The starting design is an antibody Fv modelled against a helical surface of death domain-containing protein CRADD isoform X2 from Dasyatidae. The target sequence may be just one domain of that protein.

Target: MEPKQRRILRRLRLELADQLRVEQLVQYLYQERVVSQNFLEELEAEPVSVRRTLKLLDYLPGRGPRAFAAFIESLRDEFPWLCRRLEEEERAEDEPEPPEDGLLWLTYKTRL

Starting design: VH: EVQLVQSGAEVKKPGASVKVSCKASGYTFTAYYMYWVRQAPGQGLEWIGEIDPLKGRTNFNEKFKSRATLTVDTSTSTAYLELSSLRSEDTAVYYCARGFDLDYWGQGTLVTVSS VL: DIQMTQSPSSLSASVGDRVTITCKASQNIKNILAWFQQKPGKAPKGLIRSATTLESGVPSRFSGSGSGTDFTLTISSLQPEDFATYYCQQSPSSSLTFGQGTKVEIK

Backbone model:
Amino acid sequence: MEPKQRRILRRLRLELADQLRVEQLVQYLYQERVVSQNFLEELEAEPVSVRRTLKLLDYLPGRGPRAFAAFIESLRDEFPWLCRRLEEEERAEDEPEPPEDGLLWLTYKTRL
Amino acid sequence: EVQLVQSGAEVKKPGASVKVSCKASGYTFTAYYMYWVRQAPGQGLEWIGEIDPLKGRTNFNEKFKSRATLTVDTSTSTAYLELSSLRSEDTAVYYCARGFDLDYWGQGTLVTVSS
Amino acid sequence: DIQMTQSPSSLSASVGDRVTITCKASQNIKNILAWFQQKPGKAPKGLIRSATTLESGVPSRFSGSGSGTDFTLTISSLQPEDFATYYCQQSPSSSLTFGQGTKVEIK
């Protein structure tokens, strides 16, 4: 998961914890190989909805480069407002890390 | 500064179509959904629909779904609303607004439908 | 669709008054509610997001409260520039809906 995507999940953590029911998401995320069977079993063992959401949010950053996009797509049917919110947050993150010395300046320029 | 500048007022006859433009500046056009809202004279705000300018995905108020078309031109950073089969009750000010938060609005476009 | 009902439809008040406007949702929308201000001949302007969060540049005399189905916009000391129409707006469904508006007029 990209650093900007991790920042978005951290910034929106409370909003997501308050508004999500992960039961609607996890089968899609399993199908897309973002969540493992072991993780699904761990979620089923957690009875508190907010804690299930927080477990998913803590798990996603370690699930590879497609995890954030798959998470957004899992929201589209039942949580379309969160889907749109996350899409705009990812697209609107306009603060690349400032270049340090000459090296980061070259890296910044190359990515433009 | 973020600006949404809309096309000028229009007068149409019943049964015609209208196409309102919304030119965006001051931000990355494809980063935010574009929303369309109208307000009939003396009335409240009514949502028409939205478009994702990056993917072209649209979503409409059911009331307008059969008559409204939303498009974008990313090369000019311009969104368009086309409303067909106009009726007198379609007389309203039509607004574009940026993003899920509706944080910036165009100045509005008056569309008058009269015989 | 989620219906949004504002109360009152209009009110008259004097500068310095405390003004309260309510908004009821037909079903639980948690805190996913915004408030907008509109002056005659102008586009709406966002005031409050997520029921309680003031938008940038909005004076602290504006406040929002509530969650679930019942929400309130309060102006603690009405100023001359606050005479306008106020709308609540929900977004947790696939549709956007606005309340019918509350007009705040000079007494």

Numbering runs sequentially along each chain and follows no antibody scheme. Every statement about binding comes from a prediction for the interface, and the structures too are computed, not measured.

Heavy-chain Y32 lies against target E88 and A92, and heavy-chain Y33 against target R84, E87 and E88. Heavy-chain E50 and D52 form salt bridges with target R84 and R91, respectively. Heavy-chain F100 and light-chain I32 and P92 gather around target W81. Each variant is made from the parent, meaning the best design so far, and compared with it.

Problem: Heavy-chain Y32, in CDR-H1, rests against target E88 and A92. What does Y to W at position 32 do?

Solution: The variant is predicted to bind worse and is set aside. Tryptophan keeps target E88 but loses A92. It hydrogen-bonds to target E95, which heavy-chain T28 now also touches. The larger ring may fit too awkwardly for these gains to compensate.

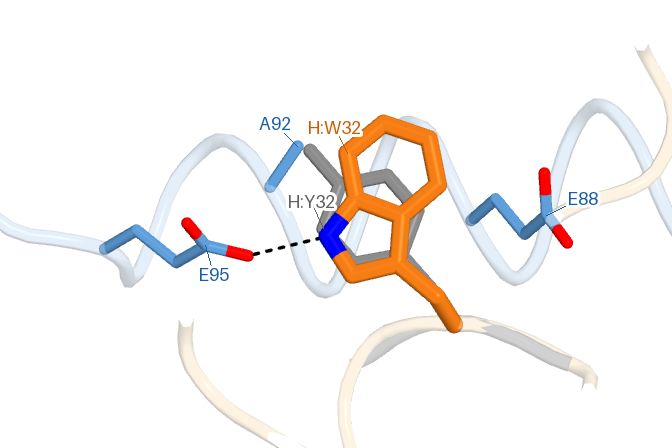
Heavy-chain Y to W at position 32, with the old side chain gray, the new one orange, and target E88, A92 and E95 blue. Only one of the repeated predictions is pictured each time, with dashes for its possible hydrogen bonds; the text goes by what most predictions agree on, which may be fewer bonds.

Problem: Heavy-chain K55, in CDR-H2, only grazes target R91. How does K to H at position 55 fare?

Solution: The replacement is predicted to be deleterious, so the parent stays. Histidine has the same marginal contact with target R91, and the contacts do not explain the decline.

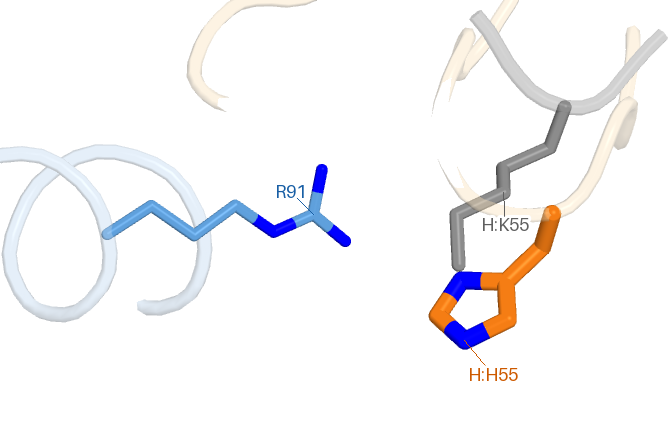
Heavy-chain K to H at position 55, with target R91.

Problem: Heavy-chain Y to F at position 32 removes the hydroxyl from the ring beside target E88 and A92. What follows?

Solution: The change is predicted to be neutral, and the parent keeps tyrosine. Phenylalanine touches target E88 but not A92, suggesting that the hydroxyl and the A92 contact add little here.

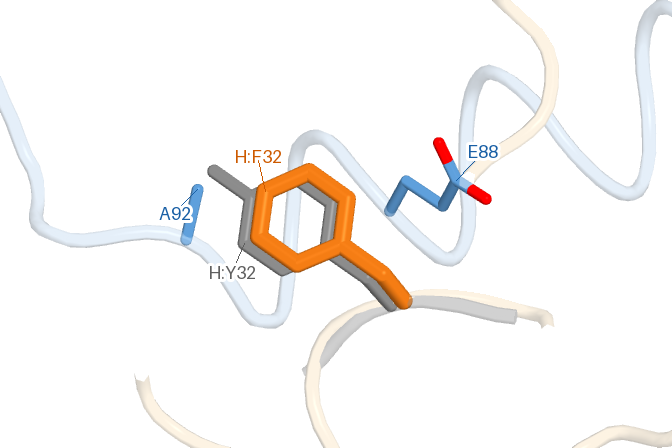
Heavy-chain Y to F at position 32, with target E88 and A92.

Problem: Heavy-chain Y to V at position 32 swaps the ring against target E88 and A92 for a short, branched side chain. What is the effect?

Solution: This is a far poorer predicted binder and is dropped. The model cannot place it reliably on the target, so no new contacts can be described. Valine may be too short to supply the ring's packing surface.

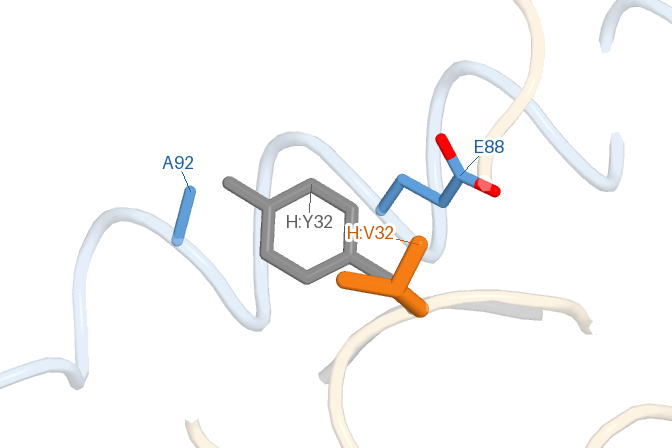
Heavy-chain Y to V at position 32, with target E88 and A92.

Problem: Light-chain S93, in CDR-L3, hydrogen-bonds through its backbone to target R84. What comes of S to R at position 93?

Solution: The variant is predicted to bind worse, and serine stays. Arginine lies against target W81, but the backbone bond is gone. A long, positive side chain may be unwelcome so near target R84.

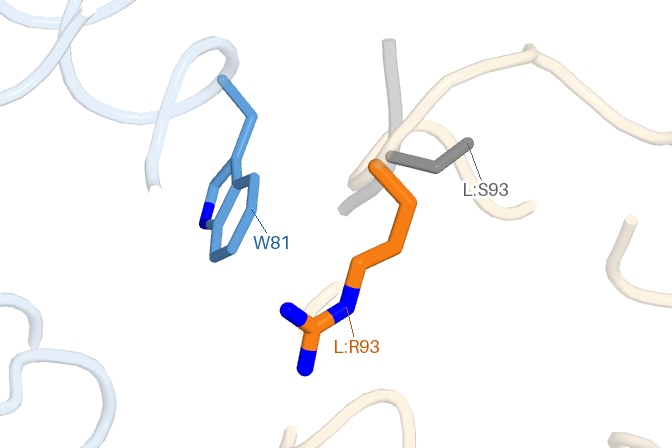
Light-chain S to R at position 93, with target W81.

Problem: Light-chain S94, in CDR-L3, makes only glancing contact with target P80 and R84. How does S to N at position 94 compare?

Solution: It is predicted to be beneficial, and the variant becomes the parent. Asparagine settles against target P80 and hydrogen-bonds to R84. Its slightly longer reach and neutral amide probably turn a loose approach into a specific contact.

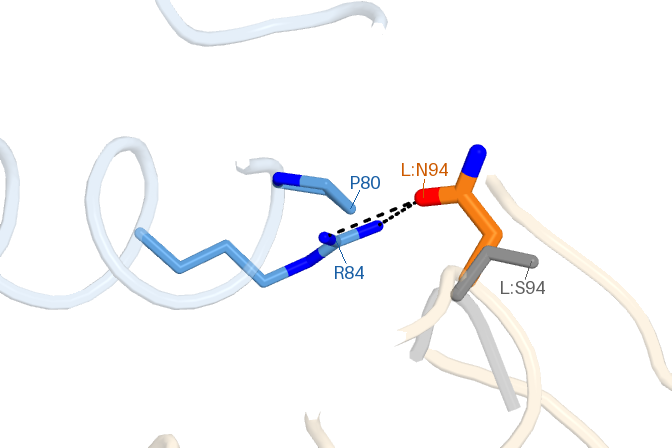
Light-chain S to N at position 94, with target P80 and R84.

Problem: Light-chain N94 now touches target P80 and hydrogen-bonds to R84. What happens with N to F at position 94?

Solution: The variant is predicted to bind far worse, so asparagine stays. Phenylalanine keeps target P80 but loses the hydrogen bond, and the pose shifts. New hydrogen bonds join the heavy-chain T30 backbone to target R91 and heavy-chain Y35 to target R84. They apparently cannot offset a bulky ring taking the amide's place.

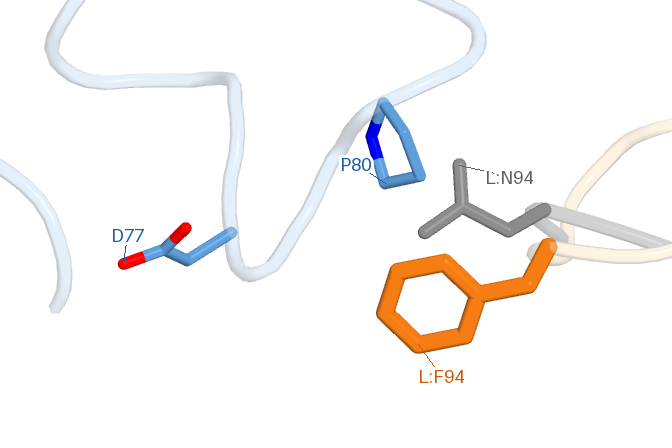
Light-chain N to F at position 94, with target D77 and P80 and the old binder laid onto the new pose.

Problem: Light-chain K30, in CDR-L1, leans on target Q19. What does K to L at position 30 do?

Solution: The replacement is predicted to be neutral and is not kept. Leucine also meets target Q19, while heavy-chain F100 loses contact with target R85. The lysine's charge seems dispensable.

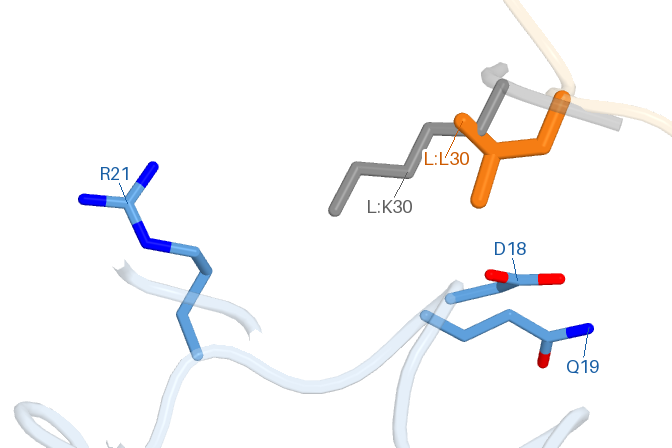
Light-chain K to L at position 30, with target D18, Q19 and R21.

Problem: Light-chain P92, in CDR-L3, sits against target W81. How does P to Y at position 92 fare?

Solution: This is a better predicted binder and the new parent. Tyrosine keeps the contact with target W81, and heavy-chain R57 gains a salt bridge to target E73. Heavy-chain F100 leaves target R85, and light-chain I32 leaves target Q19. An aromatic partner may suit the tryptophan, though the new salt bridge or a freer backbone could also contribute.

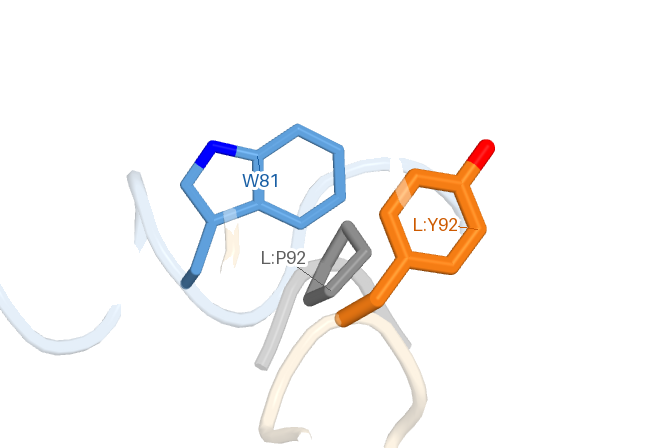
Light-chain P to Y at position 92, with target W81.

Problem: Heavy-chain A31, in CDR-H1, touches target R91. What results from A to K at position 31?

Solution: It is predicted to be strongly deleterious, and alanine stays. Lysine lies along target R91 and hydrogen-bonds to its backbone, but heavy-chain Y32 and Y33 both lose their packing against target E88. Fitting a long, positive side chain beside an arginine probably disturbs the neighboring rings.

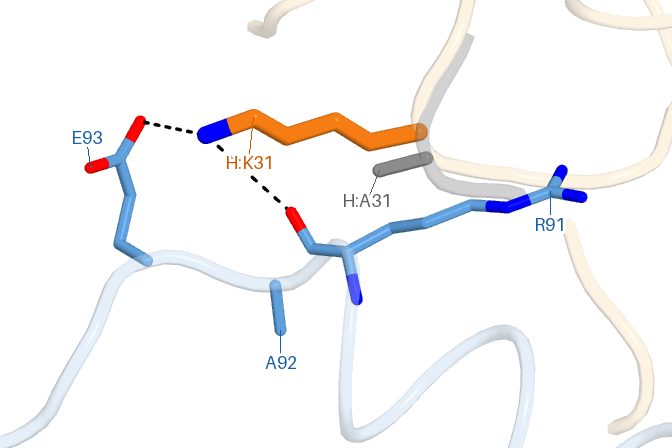
Heavy-chain A to K at position 31, with target R91, A92 and E93.

Problem: Heavy-chain E50, in CDR-H2, forms a salt bridge with target R84. What is the effect of E to T at position 50?

Solution: The variant is predicted to bind about as well as the parent, which stays. Threonine makes no lasting target contact. However, the backbones of light-chain S91 and S93 now hydrogen-bond to target R84, and heavy-chain Y32 reaches target A92. These contacts may make up for the missing salt bridge.

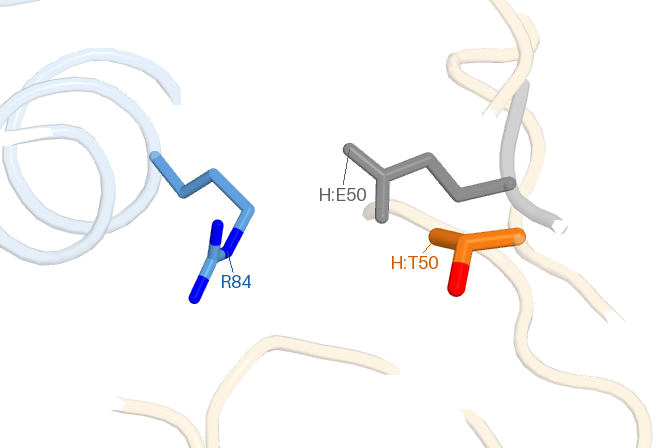
Heavy-chain E to T at position 50, with target R84.

Problem: Heavy-chain Y35, in CDR-H1, just brushes target R84. What does Y to H at position 35 bring?

Solution: The change is predicted to be neutral and is not carried forward. Histidine has no consistent target partner. Heavy-chain E50 gains packing against target R84, while light-chain N94 loses its hydrogen bond to it. Heavy-chain F100 trades packing against target W81 for R85 and E88. The gains and losses plausibly cancel.

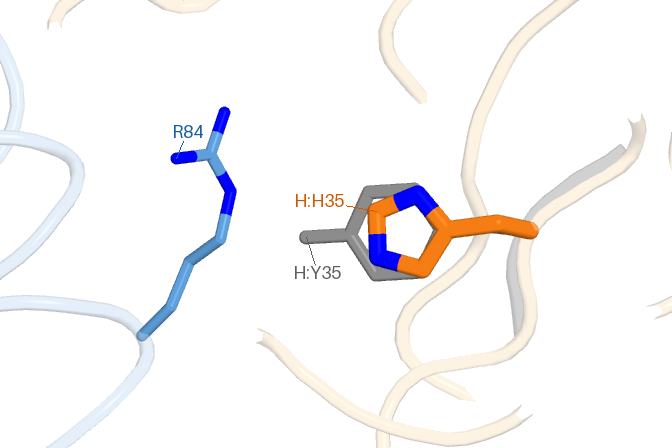
Heavy-chain Y to H at position 35, with target R84.

Problem: Light-chain I32, in CDR-L1, rests against target W81. How does I to G at position 32 compare?

Solution: The variant is a poorer predicted binder and is set aside. Glycine holds no stable target contact. Heavy-chain Y35 and E50 gain contacts with target R84, and heavy-chain F100 moves from target R84 to R85. Heavy-chain Y33 loses packing against target E87, and heavy-chain R57 its salt bridge to target E73. A gap beside target W81 may lie behind this rearrangement.

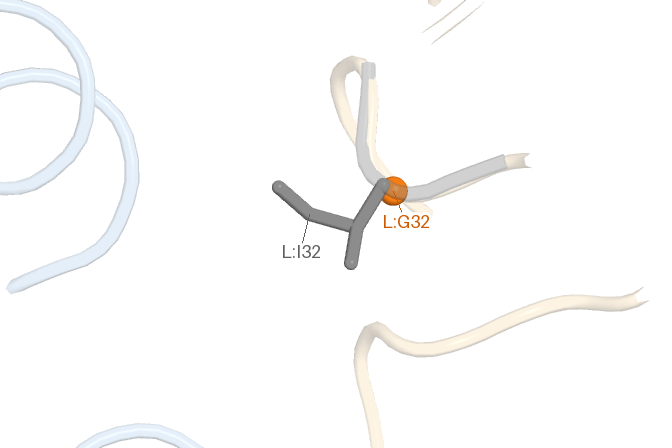
Light-chain I to G at position 32, with the old binder laid onto the new pose and no target residue close enough to draw.

Problem: In the current parent, which carries light-chain N94 and Y92, heavy-chain Y32 touches target E88. What does Y to F at position 32 do here?

Solution: It is predicted to be beneficial, and this variant becomes the parent. Phenylalanine touches target E88 just as tyrosine does, so the contacts leave the gain unexplained. The same replacement is predicted to be neutral in the starting design, which suggests that its effect depends on the surrounding interface.

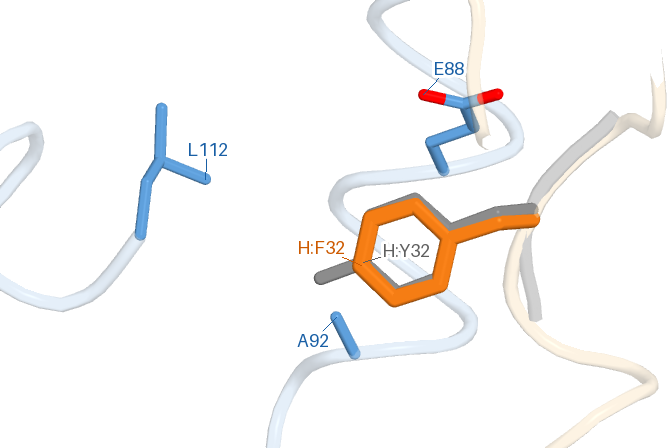
Heavy-chain Y to F at position 32, with target E88, A92 and L112.

Problem: Light-chain N94 lies against target P80 and hydrogen-bonds to R84. What comes of N to R at position 94?

Solution: This is a much poorer predicted binder, and asparagine stays. Arginine keeps target P80, forms a salt bridge with D77 and hydrogen-bonds to the R76 backbone. Yet the bond to target R84 disappears, as does the packing of heavy-chain Y33 against target E88. As with phenylalanine here, a large side chain seems unable to stand in for the compact amide.

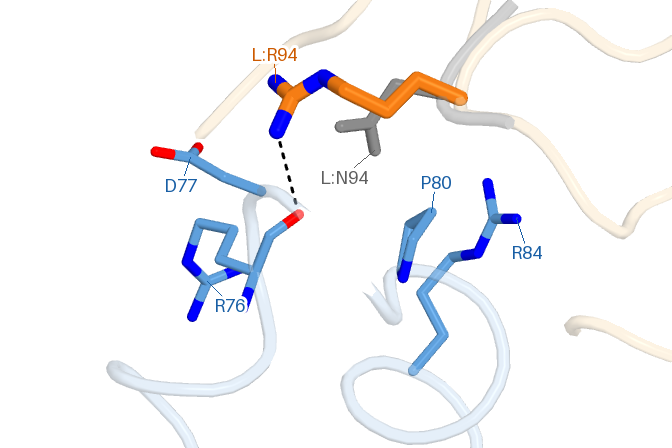
Light-chain N to R at position 94, with target R76, D77, P80 and R84.

Problem: Heavy-chain Y33, in CDR-H1, spans target R84, E87 and E88, hydrogen-bonding to E87 and, through its own backbone, to E88. What follows from Y to H at position 33?

Solution: The variant is predicted to bind far worse and is dropped. Histidine still touches target R84 and hydrogen-bonds to E87, but loses the packing against E87 and its contacts with E88. The smaller ring probably cannot cover the same stretch of helix.

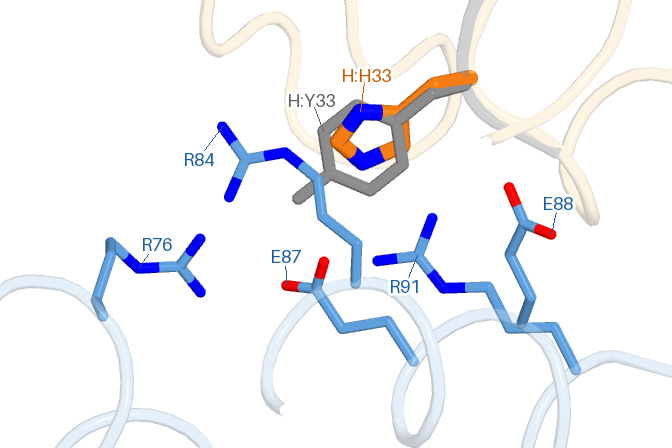
Heavy-chain Y to H at position 33, with target R76, R84, E87, E88 and R91.

Problem: Heavy-chain F100, in CDR-H3, lies against target W81 and R84, and its backbone hydrogen-bonds to target E88. How does F to P at position 100 fare?

Solution: The replacement is predicted to be strongly deleterious and is not kept. The modelled placement is too uncertain to show contacts. Proline lacks both an aromatic ring and a backbone NH, and it constrains the loop, so any of these could be responsible.

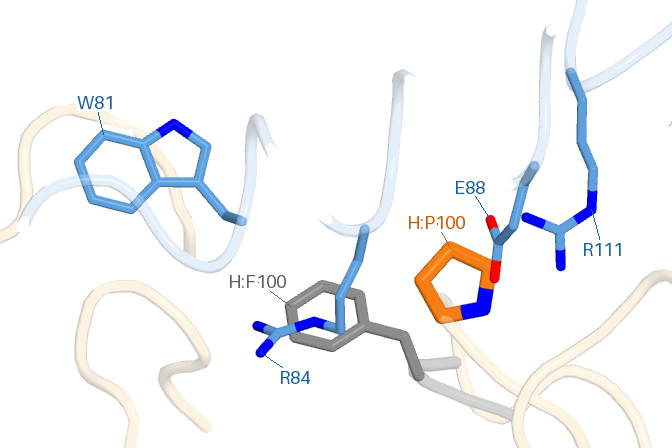
Heavy-chain F to P at position 100, with target W81, R84, E88 and R111.

Problem: Light-chain I32 touches target W81. What does I to L at position 32, which moves the side chain's branch point, do?

Solution: The variant is predicted to bind worse, and isoleucine stays. Leucine still meets target W81, so the contacts give no clear reason. Together with the glycine variant, this hints that both bulk and shape matter here.

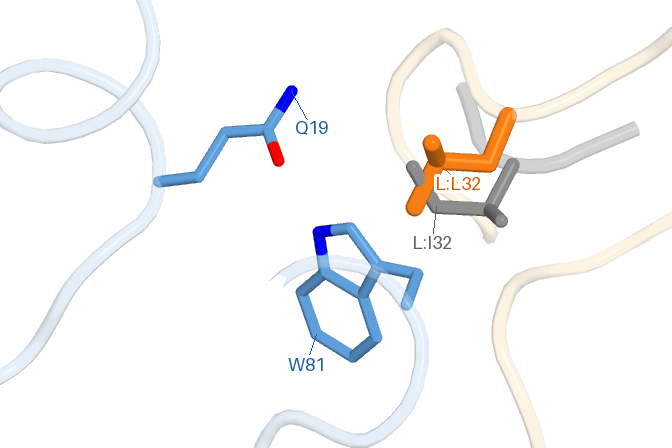
Light-chain I to L at position 32, with target Q19 and W81.

The best design overall carries light-chain S to N at position 94, light-chain P to Y at position 92 and heavy-chain Y to F at position 32. It is predicted to bind far better than the starting design, and its interface is modelled with confidence.

Final design: VH: EVQLVQSGAEVKKPGASVKVSCKASGYTFTAFYMYWVRQAPGQGLEWIGEIDPLKGRTNFNEKFKSRATLTVDTSTSTAYLELSSLRSEDTAVYYCARGFDLDYWGQGTLVTVSS VL: DIQMTQSPSSLSASVGDRVTITCKASQNIKNILAWFQQKPGKAPKGLIRSATTLESGVPSRFSGSGSGTDFTLTISSLQPEDFATYYCQQSYSNSLTFGQGTKVEIK

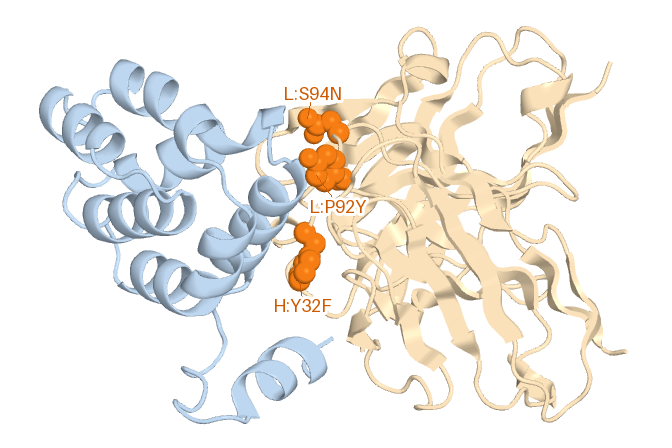
The whole final complex, with the target pale blue, the binder pale orange and the side chains that differ from the start as orange spheres.

Against this target, the predictions favor surrounding target W81 with aromatic and hydrophobic side chains: phenylalanine at heavy-chain 100, tyrosine at light-chain 92 and isoleucine at light-chain 32. Along target R84, E87, E88 and R91, they favor tyrosine at heavy-chain 33, a six-membered ring at heavy-chain 32 (phenylalanine in the final setting) and small alanine over lysine at heavy-chain 31. At light-chain 94 they favor a compact amide that touches target P80 and hydrogen-bonds to R84. Light-chain 30 and heavy-chain 35 and 50 each tolerate the replacement tried.

The predictions disfavor long, positive side chains at heavy-chain 31 and light-chain 93 and 94, and a bulky ring at light-chain 94. They also count against tryptophan or valine at heavy-chain 32, histidine at heavy-chain 33 or 55, proline at heavy-chain 100, and glycine or leucine at light-chain 32. Above all, they favor preserving the fit around target W81, R84 and E88 over adding a hydrogen bond or salt bridge at its expense.